Designing a minibinder against a Vitreoscilla acyl-CoA N-acyltransferase

The site on this acyl-CoA N-acyltransferase from Vitreoscilla posed a problem of mixed chemistry. Across its helices, strands and loops, nonpolar side chains lay among acidic and basic ones, so a binder had to cover greasy surface without leaving charged groups buried and unpaired. Every structure and binding outcome described here was predicted by computation, not measured.

Target sequence: MLNQYELIIEPFIALNLYQLHQILQLRQRVFMLEQQSLYLDADNDDLDATHIMLYDGPKLVGYTRIVPPHLSMEYVQIGRIALVEALRSQGMGSELLQVVLDTAKRQFPNLPVHLSAQIHLQTWYEAFGFETFGDVFDDGGVKHVKMRWNGTSK

The starting binder had 65 residues and two helices: QSFYSEKTELRMYIVAYQASLRALRKYQRAAKNGDPYAKRMLKIARASYREAREQLREFLEEMAQ

Predicted structure:
């Protein structure tokens, strides 16, 4: 299924303006318009991130990012996992998650991967080997929980 | 064995090499400026860089065969 699309993996500096525009459009559509999450989506983490893009011809249809460890953080963070509606509930989210985990493990094999999961997706992430840690919190009006993956496939 | 095309997998190794090197350079600069946490993270950053560099080198050798 993933092989029907073009997978593009780039650091921020290698994005062209067209790709960046499409990334911001897709993230705003999914997170702000559909999920009504109220937060500054285009944050400074984009500048250091590895951007993973899934293209159907000229159209960006899937996206996620990898944020490298900050000075005080002994983990890699992934997030901004987004698919156009037409690709949802068909296993593409799982394939994109596998891509981002494979990419992150190549970059920092000795660090765990963290994410902040919307509560309703917790079981989906657990199937990949993520485990919950910490308390439930509100982010942008949606309840979340922190989860981590220690590099062991299930 | 690989889920990815050869072109995609090469790109993954190149990006991993670049990302690990960039992180290492950031920790090196912070450690020079006296940040004690950066000194601890240097070991992790060096290991990640060495592993990513070796994996890229090994993949390139396999492609040449």
């Amino acid at each position: 299924m993933l092989n029907q699309y073009e997978l593009i993996i780039e650091p921020f500096i290698a994005l062209n303006l067209y790709q960046l525009h499409q990334i911001l459009q897709l993230r705003q559509r999914v997170f702000m318009l559909e999920q009504q999450s109220l937060y500054l989506d285009a944050d400074n983490d984009d500048l250091d991130a590895t951007h993973i893009m899934l293209y159907d011809g000229p159209k960006l249809v899937g996206y996620t990012r990898i944020v490298p460890p900050h000075l005080s953080m002994e983990y890699v963070q992934i997030g901004r996992i987004a698919l156009v509606e037409a690709l949802r509930s068909q296993g593409m989210g799982s394939e994109l998650l596998q891509v981002v985990l494979d990419t992150a493990k190549r970059q920092f094999p000795n660090l765990p991967v963290h994410l902040s999961a919307q509560i309703h997706l917790q079981t989906w992430y657990e199937a990949f080997g993520f485990e919950t840690f910490g308390d439930v919190f509100d982010d942008g009006g949606v309840k979340h929980v922190k989860m981590r993956w220690n590099g062991t496939s299930k | 064995q690989s889920f990815y095309s050869e072109k995609t997998e090469l790109r993954m190794y190149i990006v991993a090499y670049q990302a690990s090197l960039r992180a290492l350079r950031k920790y090196q600069r912070a450690a020079k400026n006296g940040d004690p946490y950066a000194k601890r993270m240097l070991k992790i950053a060096r290991a990640s860089y060495r592993e990513a560099r070796e994996q890229l080198r090994e993949f390139l050798e396999e492609m040449a065969q």

Each design was made from the template, meaning the best design up to that point, and was compared with it.

The first design changed serine 48 to tyrosine and was predicted to bind much more weakly. Ser48, in the binder's second helix, had rested against the target's Phe108. The mutant could not be placed reliably on the target, so its contacts were unknown, but a phenol ring may have needed more room than the serine occupied.

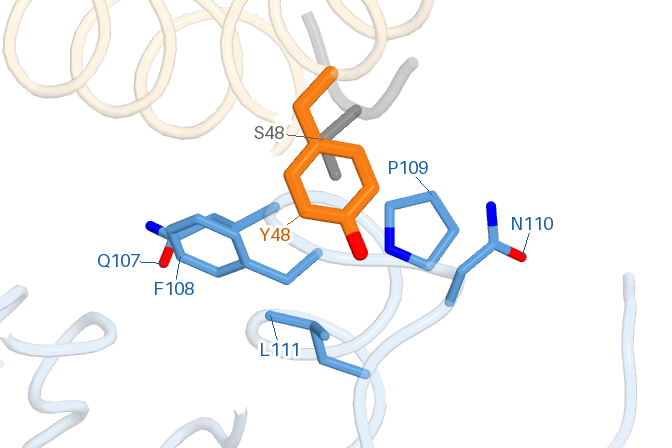
Serine 48 to tyrosine near the target's Phe108 and Pro109, with the old side chain in gray, the new one in orange and target residues in blue. In every panel, a dashed line is a polar contact in that particular model; only those that persist from model to model count as bonds in the text.

Mutating alanine 16 to leucine together with alanine 47 to histidine lowered predicted affinity sharply. Ala16, in the first helix, had sat against the target's Arg106 and Gln107, while Ala47, in the second, only grazed its Asn110. No dependable arrangement of the complex emerged. Both mutations added bulk, making crowding plausible, but neither could be blamed individually.

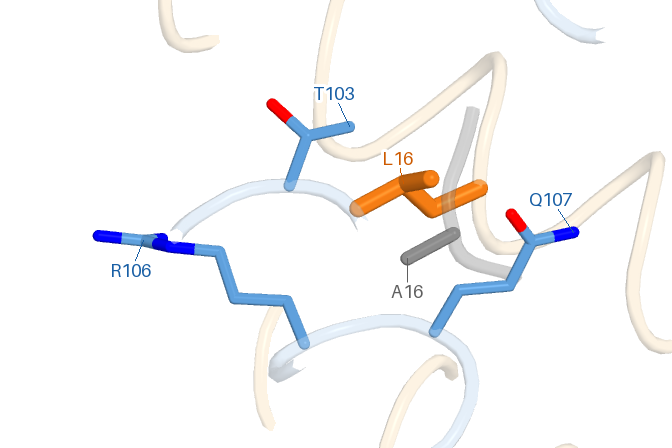
Alanine 16 to leucine beside the target's Thr103, Arg106 and Gln107.

For methionine 12 to leucine with isoleucine 44 to tyrosine, the predicted effect was strongly negative. In the first helix, Met12 had lain across the target's Asp102, Thr103 and Arg106; leucine kept the latter two but exchanged Asp102 for Ile9. In the second helix, Tyr44 met the target's Leu111 as isoleucine had. Branched leucine may have fitted less well than flexible methionine, although this design could not separate the mutations.

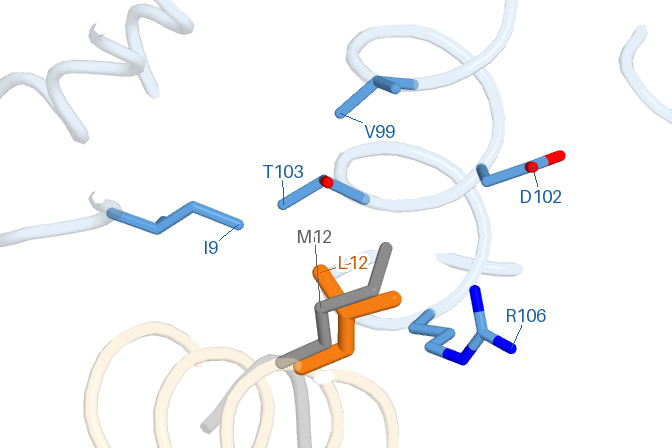
Methionine 12 to leucine among the target's Ile9, Asp102, Thr103 and Arg106.

With tyrosine 27 changed to phenylalanine, the binder was predicted to bind more tightly. This first-helix tyrosine had contacted the target's Leu71, whereas phenylalanine also reached Pro69 and His70 in the same loop. The binder's Asp35 came against Leu71 as well. Removing the hydroxyl probably let the ring settle onto the loop without the cost of stripping water from a polar group. This design became the template.

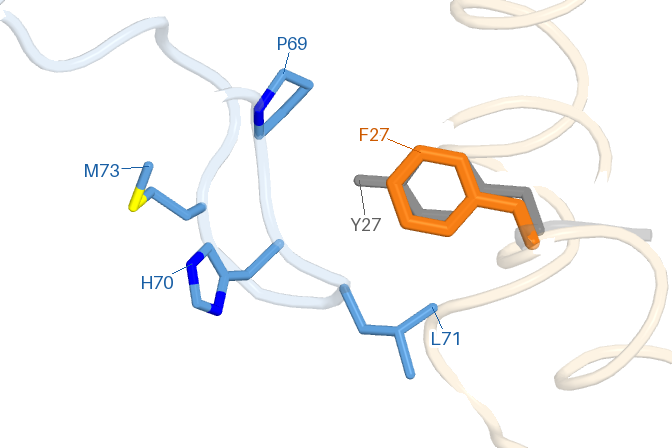
Tyrosine 27 to phenylalanine beside the target's Pro69, His70 and Leu71.

Methionine 12 to glutamate was predicted to destabilize the complex severely. The glutamate touched the target's Ile9 and formed a salt bridge with its Arg106, but lacked methionine's contacts with Asp102 and Thr103. The binder's Glu9 lost its own bridge to Arg106, and its Tyr4 lost both packing and a hydrogen bond with Asp102. The new charge seemed merely to replace an existing ion pair while bringing a carboxylate close to an acidic target residue.

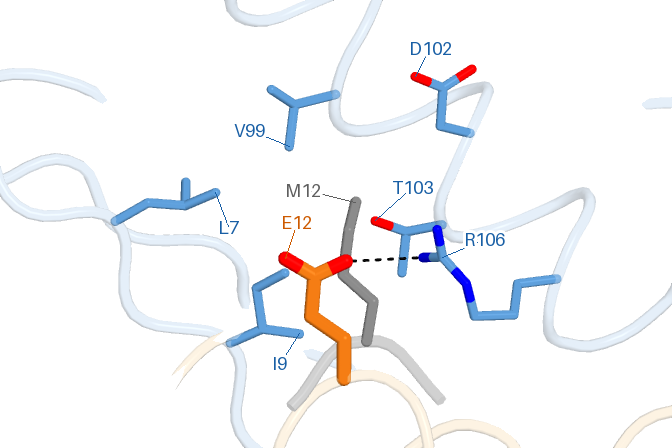
Methionine 12 to glutamate near the target's Ile9, Asp102 and Arg106.

Changing phenylalanine 3 to tyrosine left predicted affinity essentially unchanged. In the binder's N-terminal loop, Phe3 had leaned on the target's Leu2, while tyrosine only brushed its Glu95. The Leu2 contact therefore appeared to contribute little, and the template kept phenylalanine.

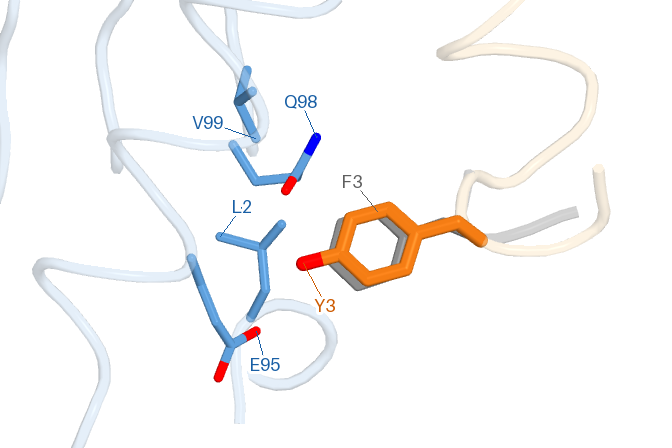
Phenylalanine 3 to tyrosine near the target's Leu2 and Glu95.

The design carrying glutamate 51 to arginine had a far lower predicted affinity. Glu51, in the second helix, had lain against the target's Pro109, and the mutant yielded no trustworthy binding geometry. A longer side chain of opposite charge might have disturbed this edge of the interface or the binder's own helices, but the original contact did not explain so large an effect.

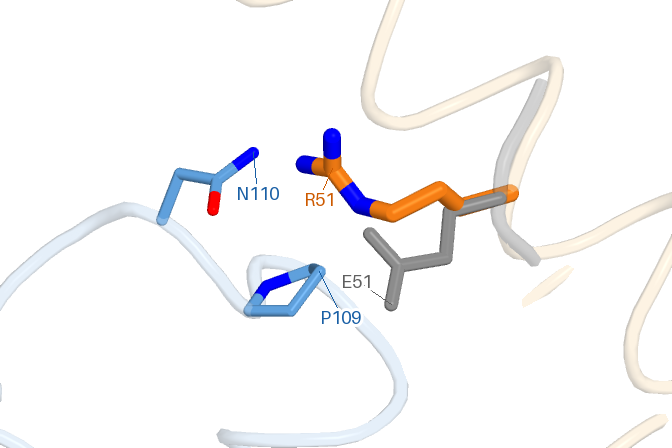
Glutamate 51 to arginine near the target's Pro109 and Asn110, with the variant overlaid on the earlier design's pose.

Mutation of methionine 12 to glutamine had a large negative predicted effect. Glutamine touched the target's Ile9 and hydrogen-bonded to its Thr103, but gave up methionine's contacts with Asp102 and Arg106. The binder's Tyr13 gained a hydrogen bond to Arg106, while its Tyr4 stopped packing against Asp102. Because glutamine is neutral, charge alone could not account for the results at this position. A preference for a nonpolar, unbranched side chain would fit glutamate, glutamine and leucine alike.

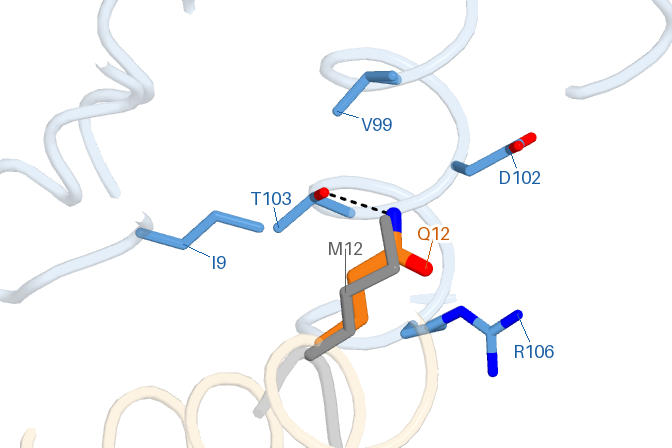
Methionine 12 to glutamine among the target's Ile9, Asp102, Thr103 and Arg106.

Alanine 19 to valine was predicted to stabilize the complex. Midway along the first helix, alanine had touched the target's Gln107, and valine extended that contact to Phe108. The binder's Val15 also gained contact with the target's Pro11, and its Arg22 formed a salt bridge with the target's Asp48. The added methyl groups probably filled a small gap beside the aromatic ring. Val19 joined Phe27 in the template.

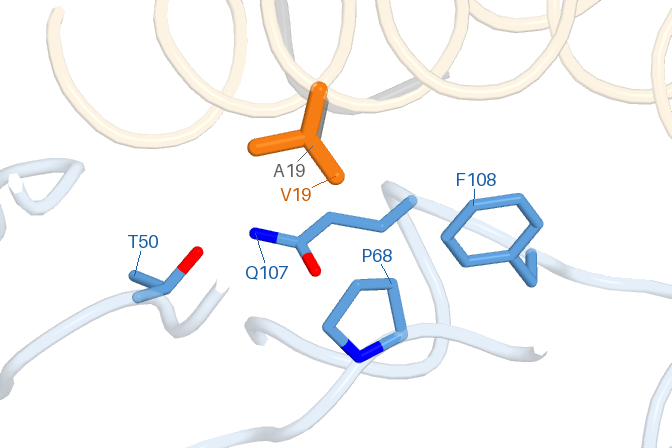
Alanine 19 to valine beside the target's Gln107 and Phe108.

When tyrosine 4 was changed to phenylalanine, predicted affinity fell. This N-terminal loop residue had rested on the target's Leu7, Val99 and Asp102, with a hydrogen bond to the aspartate. Phenylalanine retained only Leu7 and Val99. The binder's Met12 also lost contact with Asp102, and its Arg11 lost a hydrogen bond to the backbone of the target's Ile9. Unlike the hydroxyl at position 27, this one had a partner and probably helped anchor the surrounding residues.

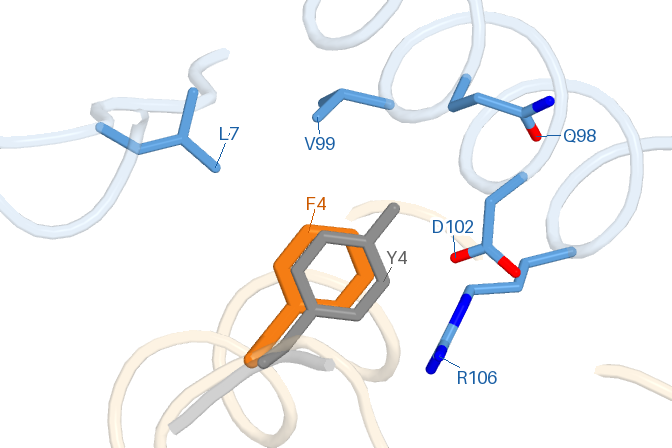
Tyrosine 4 to phenylalanine near the target's Leu7, Val99 and Asp102.

A design with methionine 41 mutated to phenylalanine was predicted to bind more weakly. From the second helix, Met41 had reached the target's Pro69, Leu71 and Glu74. The ring kept Pro69 and Glu74 but traded Leu71 for Leu111, and the binder's Arg40 no longer packed against Glu74. A rigid ring may have followed this uneven loop surface less closely than methionine did.

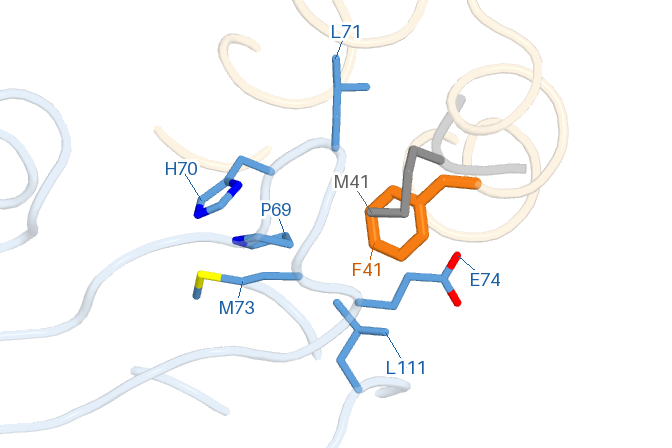
Methionine 41 to phenylalanine among the target's Pro69, Leu71, Glu74 and Leu111.

Combining aspartate 35 to tyrosine with isoleucine 44 to tyrosine had a roughly neutral predicted effect. Position 35, in the loop between the binder's helices, still touched the target's Leu71, and position 44 still touched its Leu111. Elsewhere the binder lost Arg11's backbone hydrogen bond to Ile9, Lys26's salt bridge to Asp48 and Met41's contact with Leu71. The larger rings found no new partners, and neither was kept. Tolerance of Tyr44 here pointed to Leu12 as the likelier problem in the earlier pair, though the template and accompanying mutation differed.

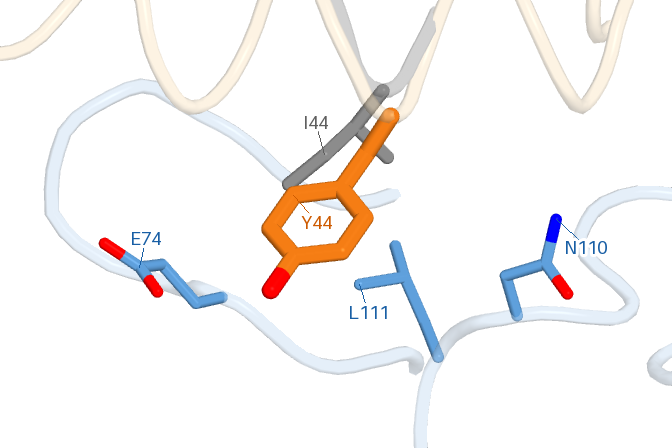
Isoleucine 44 to tyrosine near the target's Glu74, Asn110 and Leu111.

Tyrosine 13 to tryptophan, made together with tyrosine 37 to lysine, raised predicted affinity. In the first helix, tryptophan lay against the target's Arg106, as tyrosine had. In the second, lysine made fuller contact with the target's Leu71, which Tyr37 barely reached in the template. Meanwhile the binder's Met12 lost contact with Asp102 and Thr103, and its Arg40 stopped packing on Glu74. An indole offers arginine a broader face for a cation–π interaction, and lysine's methylenes can cover a leucine, so either mutation could have been responsible. Both were carried into the template.

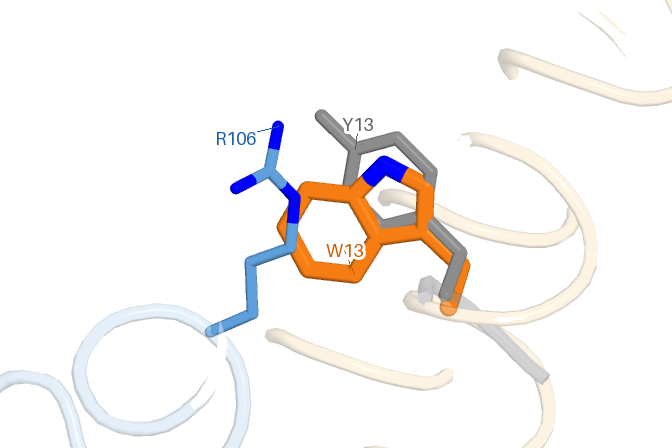
Tyrosine 13 to tryptophan beside the target's Arg106.

Predicted affinity hardly moved on changing arginine 22 to glutamate. This first-helix arginine had formed a salt bridge with the target's Asp48, whereas glutamate made no persistent contact with the target. The ion pair may have been worth little because water competed for both charges. Arg22 remained in the template.

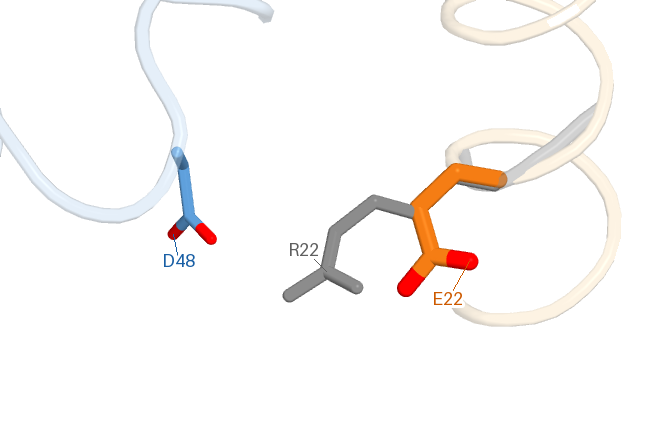
Arginine 22 to glutamate near the target's Asp48.

Glutamine 18 to methionine was predicted neither to stabilize nor to destabilize the complex appreciably. From the first helix, glutamine had only skimmed the target's Pro11, while methionine settled against it. The extra nonpolar contact was perhaps too peripheral to matter, and it was not adopted.

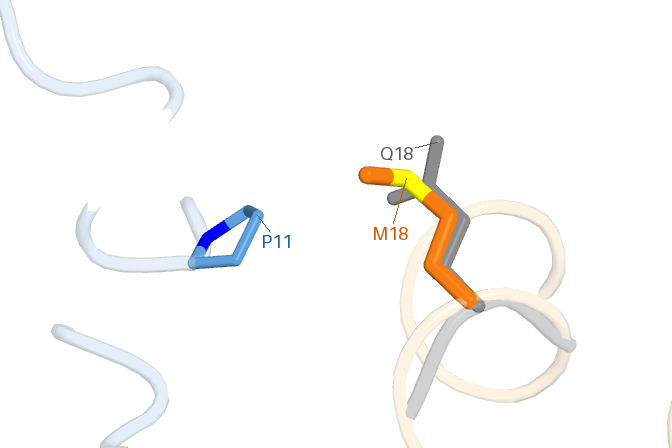
Glutamine 18 to methionine beside the target's Pro11.

With lysine 26 mutated to tyrosine, the binder was predicted to bind about as tightly as the template. This first-helix position gave up its salt bridge with the target's Asp48 for packing against His70 and Leu71 and a hydrogen bond to the Leu71 backbone. The binder's Met41 gained contact with the target's Leu111, but its Lys37 lost Leu71. Gains and losses apparently balanced, and lysine stayed.

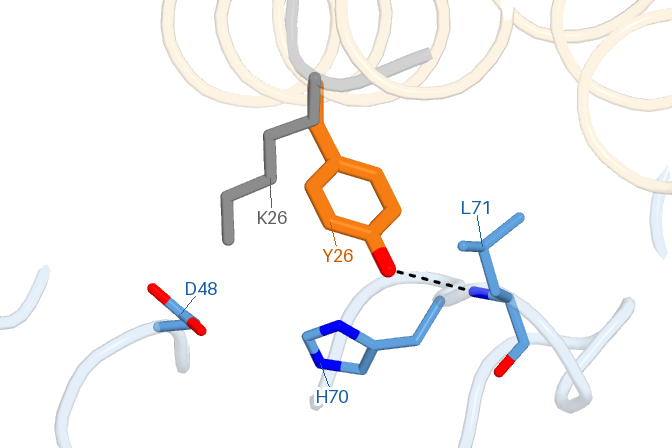
Lysine 26 to tyrosine near the target's Asp48, His70 and Leu71.

Changing lysine 37 to glutamine made no clear difference to predicted affinity, and the template was retained. Lysine had lain against the target's Leu71, while glutamine only lightly touched Leu71 and Ser72. Neither the charge nor the fuller contact seemed essential. This hinted that the earlier paired gain came from Trp13 or from removing Tyr37, although neither was tested alone.

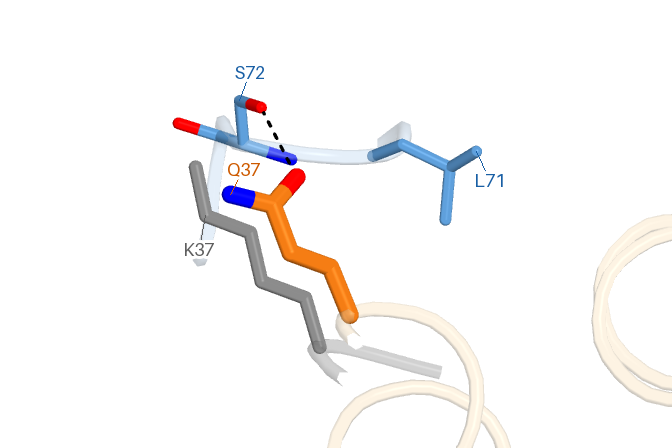
Lysine 37 to glutamine near the target's Leu71 and Ser72.

The best design overall combined tyrosine 13 to tryptophan, alanine 19 to valine, tyrosine 27 to phenylalanine and tyrosine 37 to lysine. It was predicted to bind much more tightly than the starting binder, with a confidently modelled interface.

Final sequence: QSFYSEKTELRMWIVAYQVSLRALRKFQRAAKNGDPKAKRMLKIARASYREAREQLREFLEEMAQ

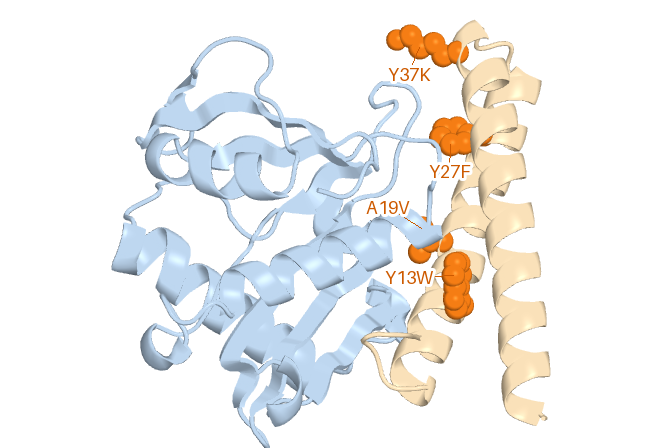
The whole final complex, with the target in pale blue, the binder in pale orange and the side chains that differ from the start as orange spheres.

Taken together, the predictions favored closely fitted nonpolar side chains at this site. On the binder, that meant phenylalanine at 27 and methionine at 41 against the target's loop around Pro69 and Leu71, and valine at 19 against its Gln107 and Phe108. Near the target's Arg106, they favored methionine at 12 and, with less certainty, tryptophan at 13. Position 4 was best served by tyrosine, whose ring covered the target's Leu7 and Val99 while it hydrogen-bonded to Asp102. Salt bridges from the binder's Glu9, Arg11 and Arg40 to the target's Arg106, Glu10 and Glu74 remained but were not tested directly. Those from positions 22 and 26 to the target's Asp48 could each be given up, and positions 3, 18 and 37 also tolerated change.

The predictions argued against polar or charged replacements for the binder's Met12, and probably branched ones too. They also disfavored removing the Tyr4 hydroxyl, placing phenylalanine at 41 or tyrosine at 48, putting arginine at 51, and enlarging Ala16 and Ala47 together. A new hydrogen bond or salt bridge was not enough to raise predicted affinity where it came at the expense of existing contacts.